Redesigning a helical minibinder against a CSN8/PSMD8/EIF3K domain protein

A phenylalanine sits exposed on a helix of the target, and a large share of the binder's contacts gather around it. The target is a CSN8/PSMD8/EIF3K domain-containing protein from Pentapetalae, and the sequence shown may be only one domain of it. The binder is a 65-residue minibinder built from three helices. Nothing here was measured in a laboratory: the structures and the effects on binding are all computed.

Target sequence: MDFSRLTDAMASRSYDKIADICDQLMLQIASQGVAYQDEWPYAVHLLGHIYLNDLNSARFLWKSIPISIKESRPEMAAVWKIGQQLWTRNYAGVYDAIRGFNWSAEIQDFVTSFAGKYTKRMLDLLTCAYSTISIQDTALFLGMNEHDATSYQKRMIPGTHPTDPDEVVDWFRIGLYRNYKMVSRI
Starting binder sequence: MTEEMKKLMKRAENFSPEEYDEFLSEIERRFKEIEASGDDSEETQAKKFFLASLFIYIQRKKRKQ

Structure prediction before any mutation:
Amino acid sequence: MDFSRLTDAMASRSYDKIADICDQLMLQIASQGVAYQDEWPYAVHLLGHIYLNDLNSARFLWKSIPISIKESRPEMAAVWKIGQQLWTRNYAGVYDAIRGFNWSAEIQDFVTSFAGKYTKRMLDLLTCAYSTISIQDTALFLGMNEHDATSYQKRMIPGTHPTDPDEVVDWFRIGLYRNYKMVSRI
Amino acid sequence: MTEEMKKLMKRAENFSPEEYDEFLSEIERRFKEIEASGDDSEETQAKKFFLASLFIYIQRKKRKQ
């Protein structure tokens, strides 16, 4: 088994290529009638598909892994928790899943890169989707209860509500950036 | 690589969009049948691995369309 392409891609932080490299290796092994091996890069492969937002492939990959391997590889299971949050549209839960595990050196930079990509995607969606924001939407996107979301939004001048879409986007940018900074410190 | 796998990969090179979806659904159906058996043998694990590799390969071909 030649992992040199994968090792090079990880070293150069070419995370957008990881899924395709792993998929090609997997197909080569499968064509030889071999099942999952101990040396297979489970967490890296799964995160590679999550990185591309290819949740159909990530979910099927997860389903195909024997339960004995899932139970013996807590880092792979922690990566799947990220995918699970994306699949169920628990957007703030993505940051909780990232913070909730002590990542190995191999995975830490990959997960941090994903968090940055994810934060940018969330900001882009907010810019396109919302002209105004409710307390419920704030709580949903930032992963806080409505009480905490109210406190966060009301850090503006008392008695005013934002009516400018750019000001609303700035509030979300600050909240998403705080979540990203917490991931970077973990 | 088996002759059956080679034939399958050759067919997949020429799929229409509808054929991609049909084939992915068939892979899911076969995977579900294997899961229902409850068998955890090495042979069954290899079948699941093969089906997953094929699903992901076909999904990648579909994405590039």
């Amino acid at each position: 088994m030649d992992f040199s392409r994968l090792t090079d891609a990880m070293a150069s932080r070419s995370y957008d290529k990881i899924a395709d490299i792993c998929d090609q290796l997997m197909l080569q092994i499968a064509s030889q009638g071999v099942a999952y091996q101990d040396e297979w890069p489970y967490a890296v492969h799964l995160l590679g598909h999550i990185y591309l937002n290819d949740l159909n492939s990530a979910r099927f990959l997860w389903k195909s892994i024997p339960i004995s391997i899932k139970e013996s590889r807590p880092e792979m299971a922690a990566v799947w928790k990220i995918g699970q949050q994306l699949w169920t549209r628990n957007y703030a839960g993505v940051y909780d899943a990232i913070r909730g595990f002590n990542w190995s050196a191999e995975i830490q930079d990959f997960v941090t890169s994903f968090a940055g990509k994810y934060t940018k995607r969330m900001l882009d969606l907010l810019t396109c989707a919302y002209s105004t924001i409710s307390i419920q939407d704030t709580a949903l996107f930032l992963g806080m209860n409505e009480h905490d979301a109210t406190s966060y939004q009301k850090r503006m001048i008392p008695g005013t509500h934002p009516t400018d879409p750019d000001e609303v986007v700035d509030w979300f940018r600050i909240g998403l950036y705080r979540n990203y900074k917490m991931v970077s410190r973990i | 690589m088996t002759e059956e796998m080679k034939k399958l990969m050759k067919r997949a090179e020429n799929f229409s969009p509808e054929e991609y979806d049909e084939f992915l659904s068939e892979i899911e159906r076969r995977f579900k049948e294997i899961e229902a058996s409850g068998d955890d043998s090495e042979e069954t694990q290899a079948k699941k691995f093969f089906l997953a590799s094929l699903f992901i390969y076909i999904q990648r071909k579909k994405r590039k369309q």

That phenylalanine is the target's Phe60. In the starting model, binder residues Glu28 and Phe31 on helix 2 and Ala52 and Phe55 on helix 3 all packed against it. Nearby, the binder's Phe49 covered a mostly nonpolar patch made of the target's Met26, Ile29, Ala30, Val34, Ala35 and Tyr36. The binder's Ile56 sat against Asp23, Ser57 and Leu61, and its Arg63 formed a salt bridge with Asp54. Binder residues Met1, Met5 and Met9 lay along Ser31 and Leu27. Each variant below was made from the current lead, meaning the best design up to that point, and replaced it only if it was predicted to bind better.

The first variant carried F31L, on helix 2. Per the model, F31L probably left recognition of the target intact, and the starting design remained the current lead. Phe31 had packed on the target's Phe60, Lys63 and Ser64, while Leu31 kept only Phe60. Contacts from Met5, Glu28 and Ala52 were also lost, but Ala46 gained Val34, and Phe50 gained Leu27 and Ser31. Leucine is still a sizeable nonpolar side chain, which may be why it remained acceptable beside Phe60.

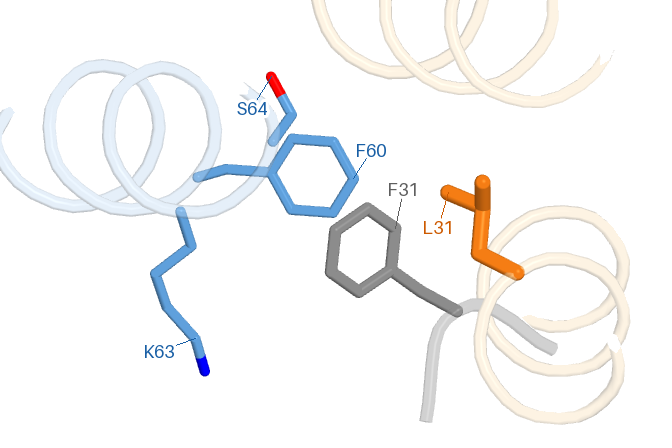
Close-up of F31L, with the old side chain in gray, the new one in orange and the target's Phe60, Lys63 and Ser64 in blue. These views use one predicted model apiece and draw its polar contacts as dashes; the text goes by what most predictions agree on, which may be fewer bonds.

The next variant carried A52D + S53P + F55Y, all on helix 3. Its predicted binding strength seemed far lower than that of the current lead, which stayed in place. Before the change, Ala52 and Phe55 packed on the target's Phe60, and Ser53 on Met26 and Leu27. Afterwards, the model could not place any of the three new residues against the target with confidence. Proline tends to disrupt a helix when placed within one, so S53P may have disturbed this segment, but the three mutations were not separated.

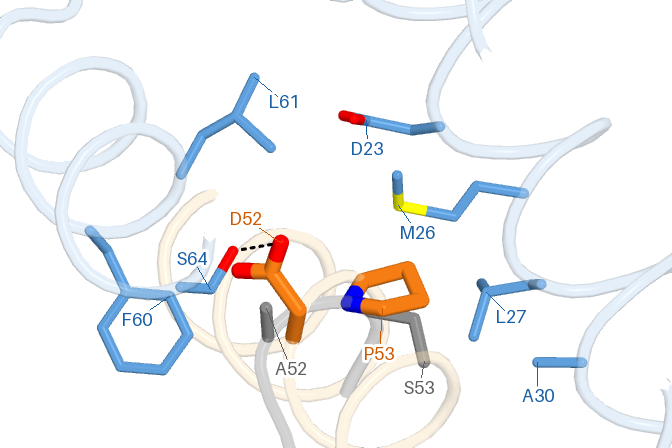
Close-up of A52D and S53P, with the target's Asp23, Met26, Leu27, Ala30, Phe60, Leu61 and Ser64.

Then came E28G + Q59A + R63K, one mutation on helix 2 and two on helix 3. E28G + Q59A + R63K vs. the current lead: weaker, by prediction, so the lead did not change. Glu28 had packed on the target's Phe60, and Gly28 made only marginal contact with it. Gln59 had been close to Asp54, Asn56 and Ser57, but Ala59 was near Ser57 alone. Lys63 kept both the packing and the salt bridge with Asp54, and Lys64 gained a salt bridge with Asp20. The loss of two larger side chains at once may have thinned the interface, though no single mutation can be blamed.

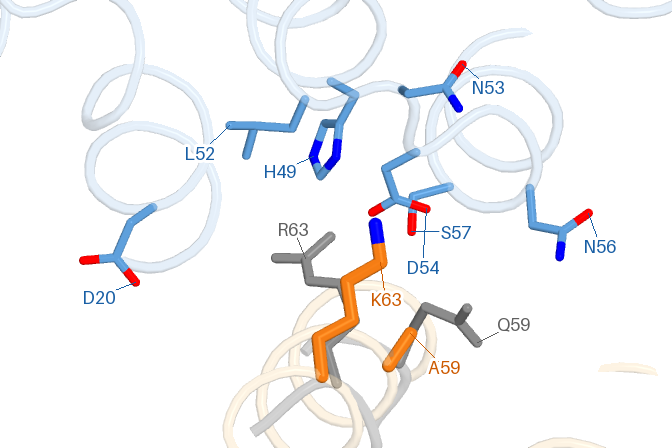
Close-up of R63K and Q59A, with the target's Asp20, His49, Leu52, Asn53, Asp54, Asn56 and Ser57.

The following variant joined M5V + K10R on helix 1 to E28Q on helix 2. With these mutations the binder was predicted to hold the target just as the current lead did, and none was carried forward. Val5 packed on the target's Leu27 as well as Ser31, where Met5 had reached only Ser31. Residue 10 had no steady partner as either lysine or arginine. Gln28 stayed on Phe60 despite losing the negative charge. Elsewhere, Ala46 gained Ala35, Phe50 gained Ser31, and Arg60 gained His49. The replacements were fairly conservative in size or polarity, which may explain the small effect.

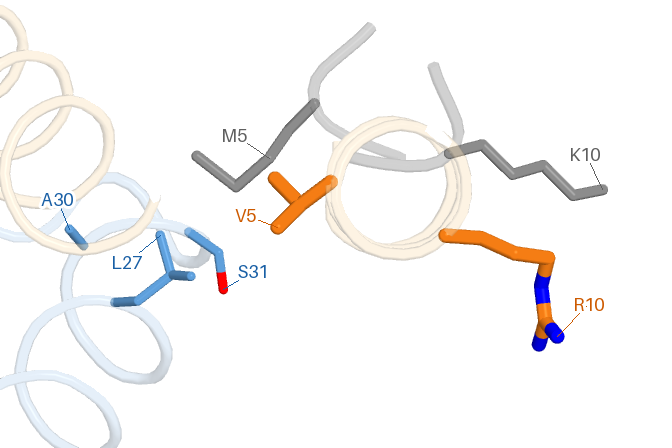
Close-up of M5V and K10R, with the target's Leu27, Ala30 and Ser31.

Q45N + S53A + R60K came next, all on helix 3. When introduced into this binder, the three together were predicted to improve binding to the target, and all three were carried forward in a new current lead. Asn45 packed on the target's Pro66 as Gln45 had, and Ala53 stayed on Met26 and Leu27 as Ser53 had. The clearest change was at residue 60: Arg60 had only come near Asp20 and Asp23, whereas Lys60 formed salt bridges with both. That pairing of opposite charges may have helped, but no variant isolated it from the other two mutations.

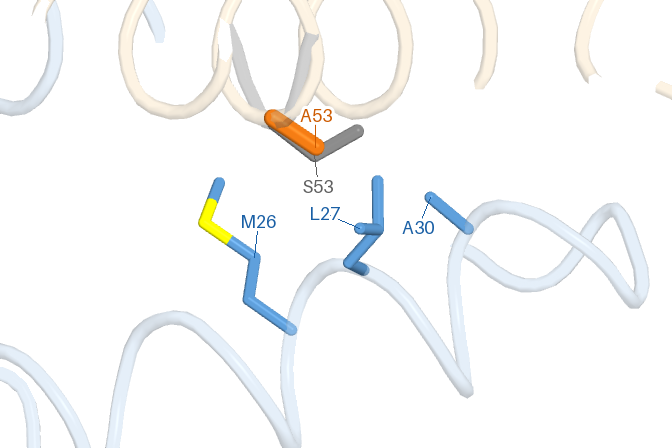
Close-up of S53A, with the target's Met26, Leu27 and Ala30.

On this new lead, the next variant carried I27W + E28M on helix 2 and N45F on helix 3. Its predicted affinity for the target fell far below that of the current lead, which was kept. Trp27 and Met28 both still packed on Phe60, but Met28 could not keep the salt bridge that Glu28 had made with the target's Lys63. Phe45 packed on Gln37 as well as Pro66. Meanwhile Phe31 lost Phe60, and Phe49 lost Ala30 and Ala35, despite new contacts from Met5, Glu35 and Lys48. The bulk of the added aromatics may have pushed established contacts out of place, though the mutations were only tested together.

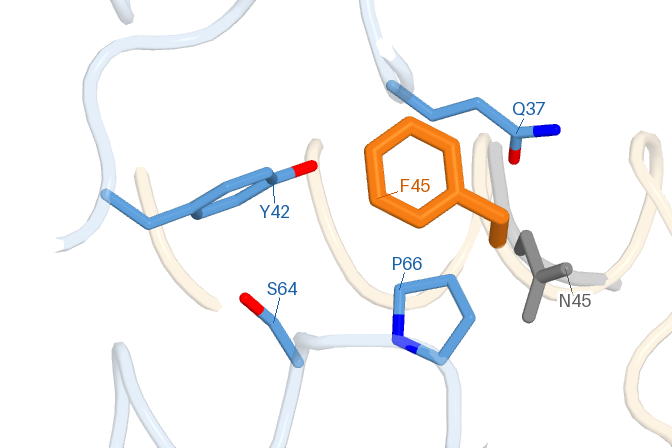
Close-up of N45F, with the target's Gln37, Tyr42, Ser64 and Pro66.

E28D, on helix 2, was then tried alone. Per the model, E28D probably left recognition of the target intact, so the lead stayed the same. Asp28 still packed on Phe60 and still formed a salt bridge with the target's Lys63. Aspartate is shorter than glutamate but carries the same negative charge, which probably accounts for the preserved pairing.

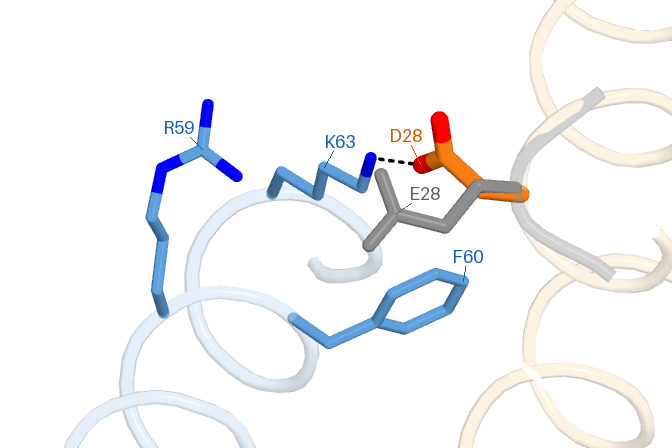
Close-up of E28D, with the target's Arg59, Phe60 and Lys63.

The next variant carried M1I in the N-terminal loop, E28T on helix 2 and A46N on helix 3. Its predicted binding strength seemed level with that of the current lead, and none of the three was kept. Ile1 lost the contact Met1 had made with the target's Ser31. Thr28 made only slight contact with Phe60 and gave up the salt bridge with Lys63. Asn46 packed on Ala35, which Ala46 had only approached. The binder's Glu35 formed a salt bridge with Lys63, and its Asp40 side chain made a hydrogen bond to the backbone of Ile67. This replacement of one charge pairing by another may have helped to balance the losses.

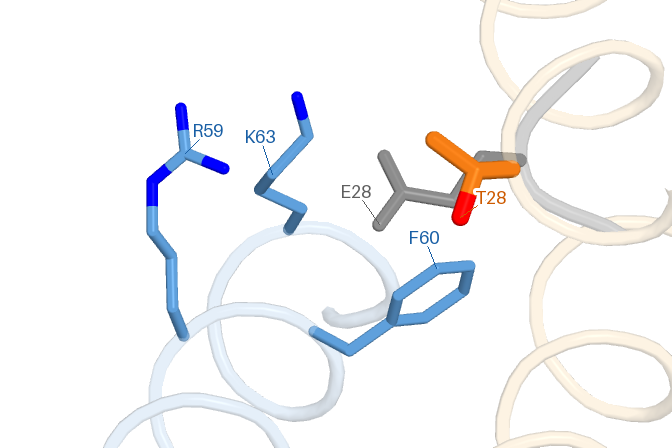
Close-up of E28T, with the target's Arg59, Phe60 and Lys63.

F31V + D40L + N45L followed, on helix 2, in a loop and on helix 3. F31V + D40L + N45L vs. the current lead: weaker, by prediction, and the lead was retained. Val31 kept Phe60 but lost Lys63 and Ser64. Leu40 had no steady contact, where Asp40 had been near Pro66 and Ser68, and Leu45 still packed on Pro66. The binder also lost Met1's contact with Ser31, Glu28's salt bridge with Lys63 and Ile56's packing on Leu61. F31L had earlier given up the same two contacts at residue 31 without a predicted penalty, so the drop may reflect the combined losses.

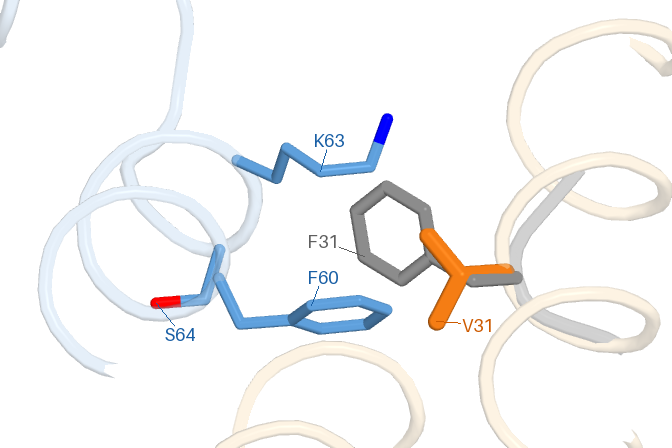
Close-up of F31V, with the target's Phe60, Lys63 and Ser64.

M9V, on helix 1, was the next variant. With M9V the binder was predicted to hold the target just like the current lead, which was not replaced. Met9 had packed on the target's Leu27, and Val9 had no steady contact. Valine is the smaller side chain, which may explain the lost contact, and the level result suggests that this contact added little.

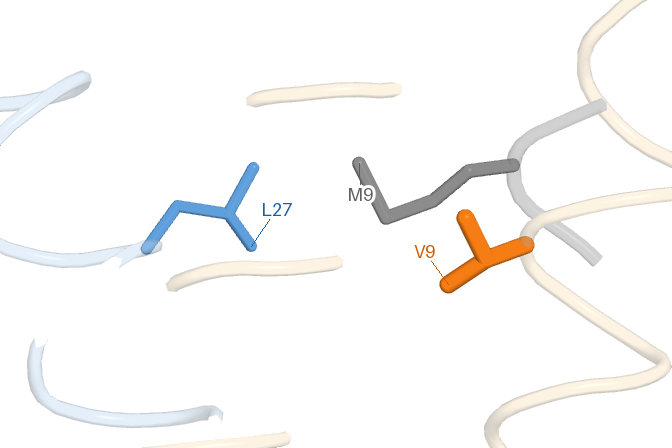
Close-up of M9V, with the target's Leu27.

Then came F31Y on helix 2 with F55L + Q59M on helix 3. When introduced into this binder, the set was predicted to impair binding badly, and the current lead stood. Tyr31 packed on Ser64 but no longer on Phe60 or Lys63. Leu55 kept Phe60 but lost Asn56, and Met59 moved from Asn56 to Phe60. Around them, Ile27 and Glu28 lost Phe60, and Glu28 lost its salt bridge with Lys63. Tyrosine's polar hydroxyl may have suited the surroundings of Phe60 poorly, but the other two mutations could equally have contributed.

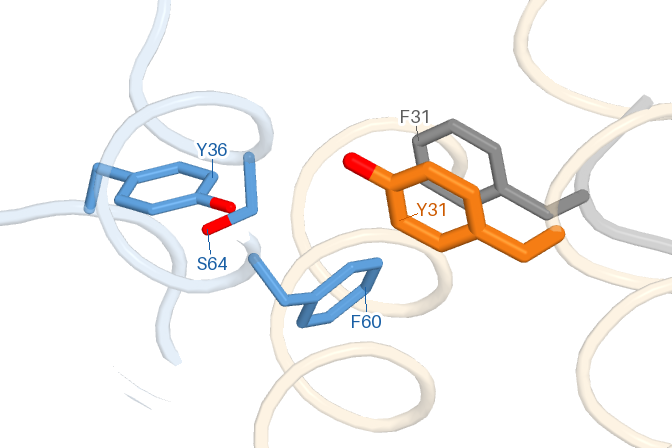
Close-up of F31Y, with the old binder laid onto the new pose and the target's Tyr36, Phe60 and Ser64.

The next variant was A46L, on helix 3. For A46L, predicted affinity relative to the current lead stayed level, and the mutation was not adopted. Leu46 packed on the target's Ala35, which Ala46 had only approached. Asp40 packed on Ile67, and its side chain made hydrogen bonds to the backbones of Ile67 and Ser68. Against this, Phe49 lost Ala35 and Tyr36, and Glu28 lost its salt bridge with Lys63. The larger side chain at 46 may have taken over space that Phe49 had used, so that gains and losses roughly cancelled.

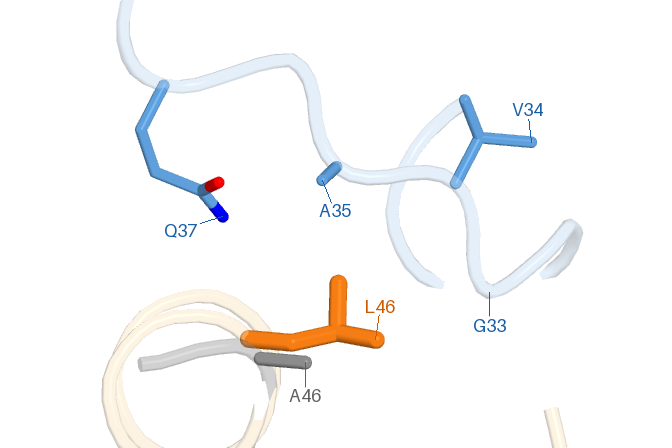
Close-up of A46L, with the target's Gly33, Val34, Ala35 and Gln37.

L51Q, also on helix 3, was tried next. Per the model, L51Q probably left recognition of the target intact, and the current lead was unchanged. Both Leu51 and Gln51 sat at the margin of Phe60. Elsewhere the contacts shifted: Met1 made a backbone-to-backbone hydrogen bond with Ser31, Glu35 replaced Glu28 as the salt-bridge partner of Lys63, Asp40 gained Ile67, and Ala53 lost Leu27. With so little contact at residue 51, its polarity probably mattered little to the interface.

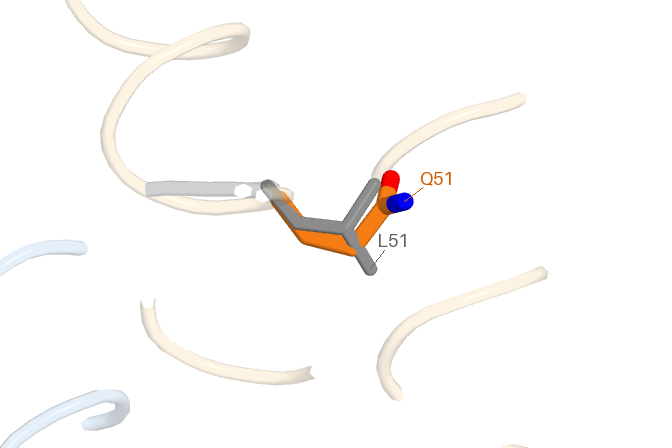
Close-up of L51Q, with no target residue near enough to be drawn.

The following variant carried Y20L, on helix 2. Its predicted binding strength seemed higher than that of the current lead, and Y20L was carried forward in a new lead. Neither Tyr20 nor Leu20 had a steady contact with the target. The visible changes were at the N-terminus, where Thr2 made a backbone-to-backbone hydrogen bond with the target's Ser31 and packed on Gln32, while Met1 lost Ser31. How a mutation at residue 20 would lead to this is not clear from the contacts, so the reason for the gain remains open.

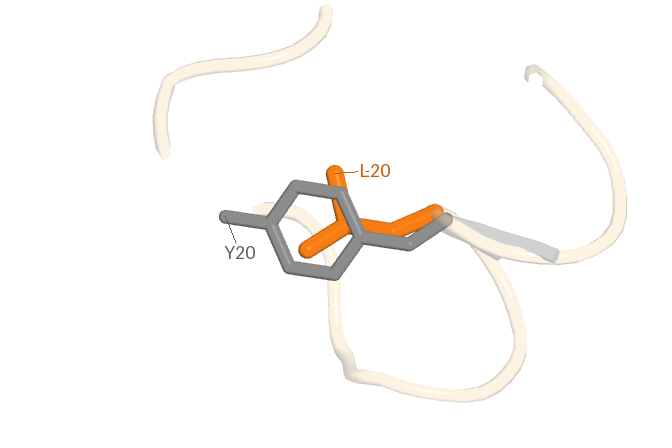
Close-up of Y20L, with no target residue near enough to be drawn.

On that lead, the next variant carried I56A, on helix 3. I56A vs. the current lead: far weaker, by prediction, so Ile56 was retained. Ile56 had packed on the target's Asp23 and Ser57, and Ala56 only skimmed Asp23, His49 and Ser57. Thr2 lost its contacts with Ser31 and Gln32, and Ala52 lost Phe60. New packing by Phe55 on Ser57 and by Lys60 on Asp20 did not make up for this. Alanine is probably too small to fill the place of isoleucine here, and since the mutation stood alone, the predicted drop can be assigned to it.

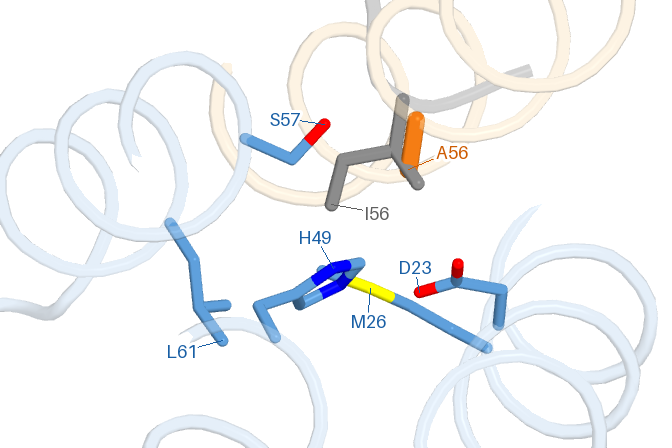
Close-up of I56A, with the target's Asp23, Met26, His49, Ser57 and Leu61.

K64Q, near the end of helix 3, was tested after that. With K64Q the binder was predicted to hold the target just like the current lead, and Lys64 was kept. Neither side chain had a steady contact with the target. Met1 gained Ser31, while Lys60 lost its salt bridge with Asp23. Removing a positive charge at 64 probably cost little because that charge had no steady partner.

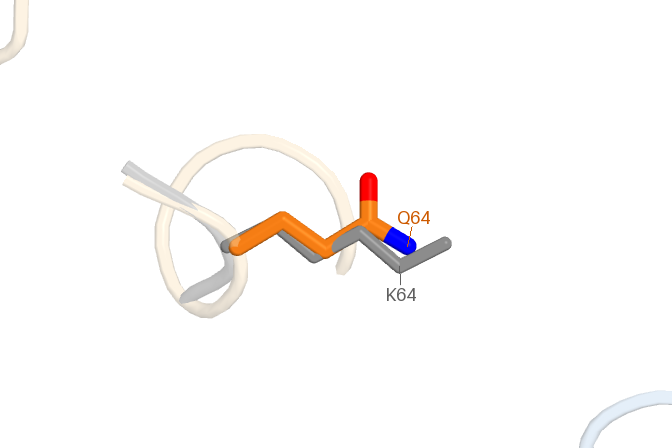
Close-up of K64Q, with no target residue near enough to be drawn.

The best design overall was therefore the one carrying Q45N + S53A + R60K + Y20L, which was predicted to bind better than the starting binder.

Final binder sequence: MTEEMKKLMKRAENFSPEELDEFLSEIERRFKEIEASGDDSEETNAKKFFLAALFIYIQKKKRKQ

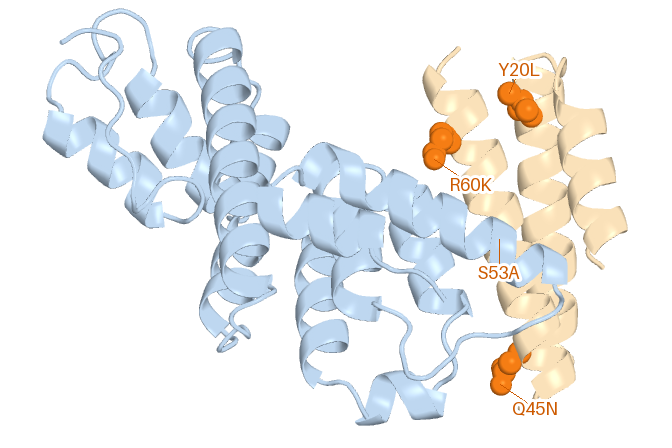
The whole final complex, with the target in pale blue, the binder in pale orange and the side chains that differ from the start as orange spheres.

What the predictions favor on this target is a nonpolar core with charges placed around it. Ile56 has the clearest support: cutting it back to alanine was, on its own, predicted to be very costly. Phe49 makes the broadest contact, across the patch from Met26 to Tyr36, and is worth keeping as a large aromatic, although it was never mutated. Around the target's Phe60, residue 31 should stay nonpolar and fairly large. Leucine was tolerated there, while valine and tyrosine appeared only in weaker combinations. Phe55 is also best kept, with the same caution, since both of its replacements were tested in company.

Residue 53 does well as a small side chain, and alanine was part of an improved set. Proline there is best avoided, as is aspartate at 52 facing Phe60, though these two were tested together. At residue 60, lysine suits the acidic pair Asp20 and Asp23, and at 63 a positive charge can pair with Asp54. Asparagine at 45 kept its place on Pro66, while phenylalanine and leucine there came only with weaker sets.

Residue 28 is more forgiving: aspartate was tolerated alone, and glutamine and threonine in company. Single mutations at 9, 46, 51 and 64 also made little predicted difference, so they offer room for change but little evident gain. Leucine at 20 is favored even though it does not touch the target, a reminder that contacts alone do not explain every prediction.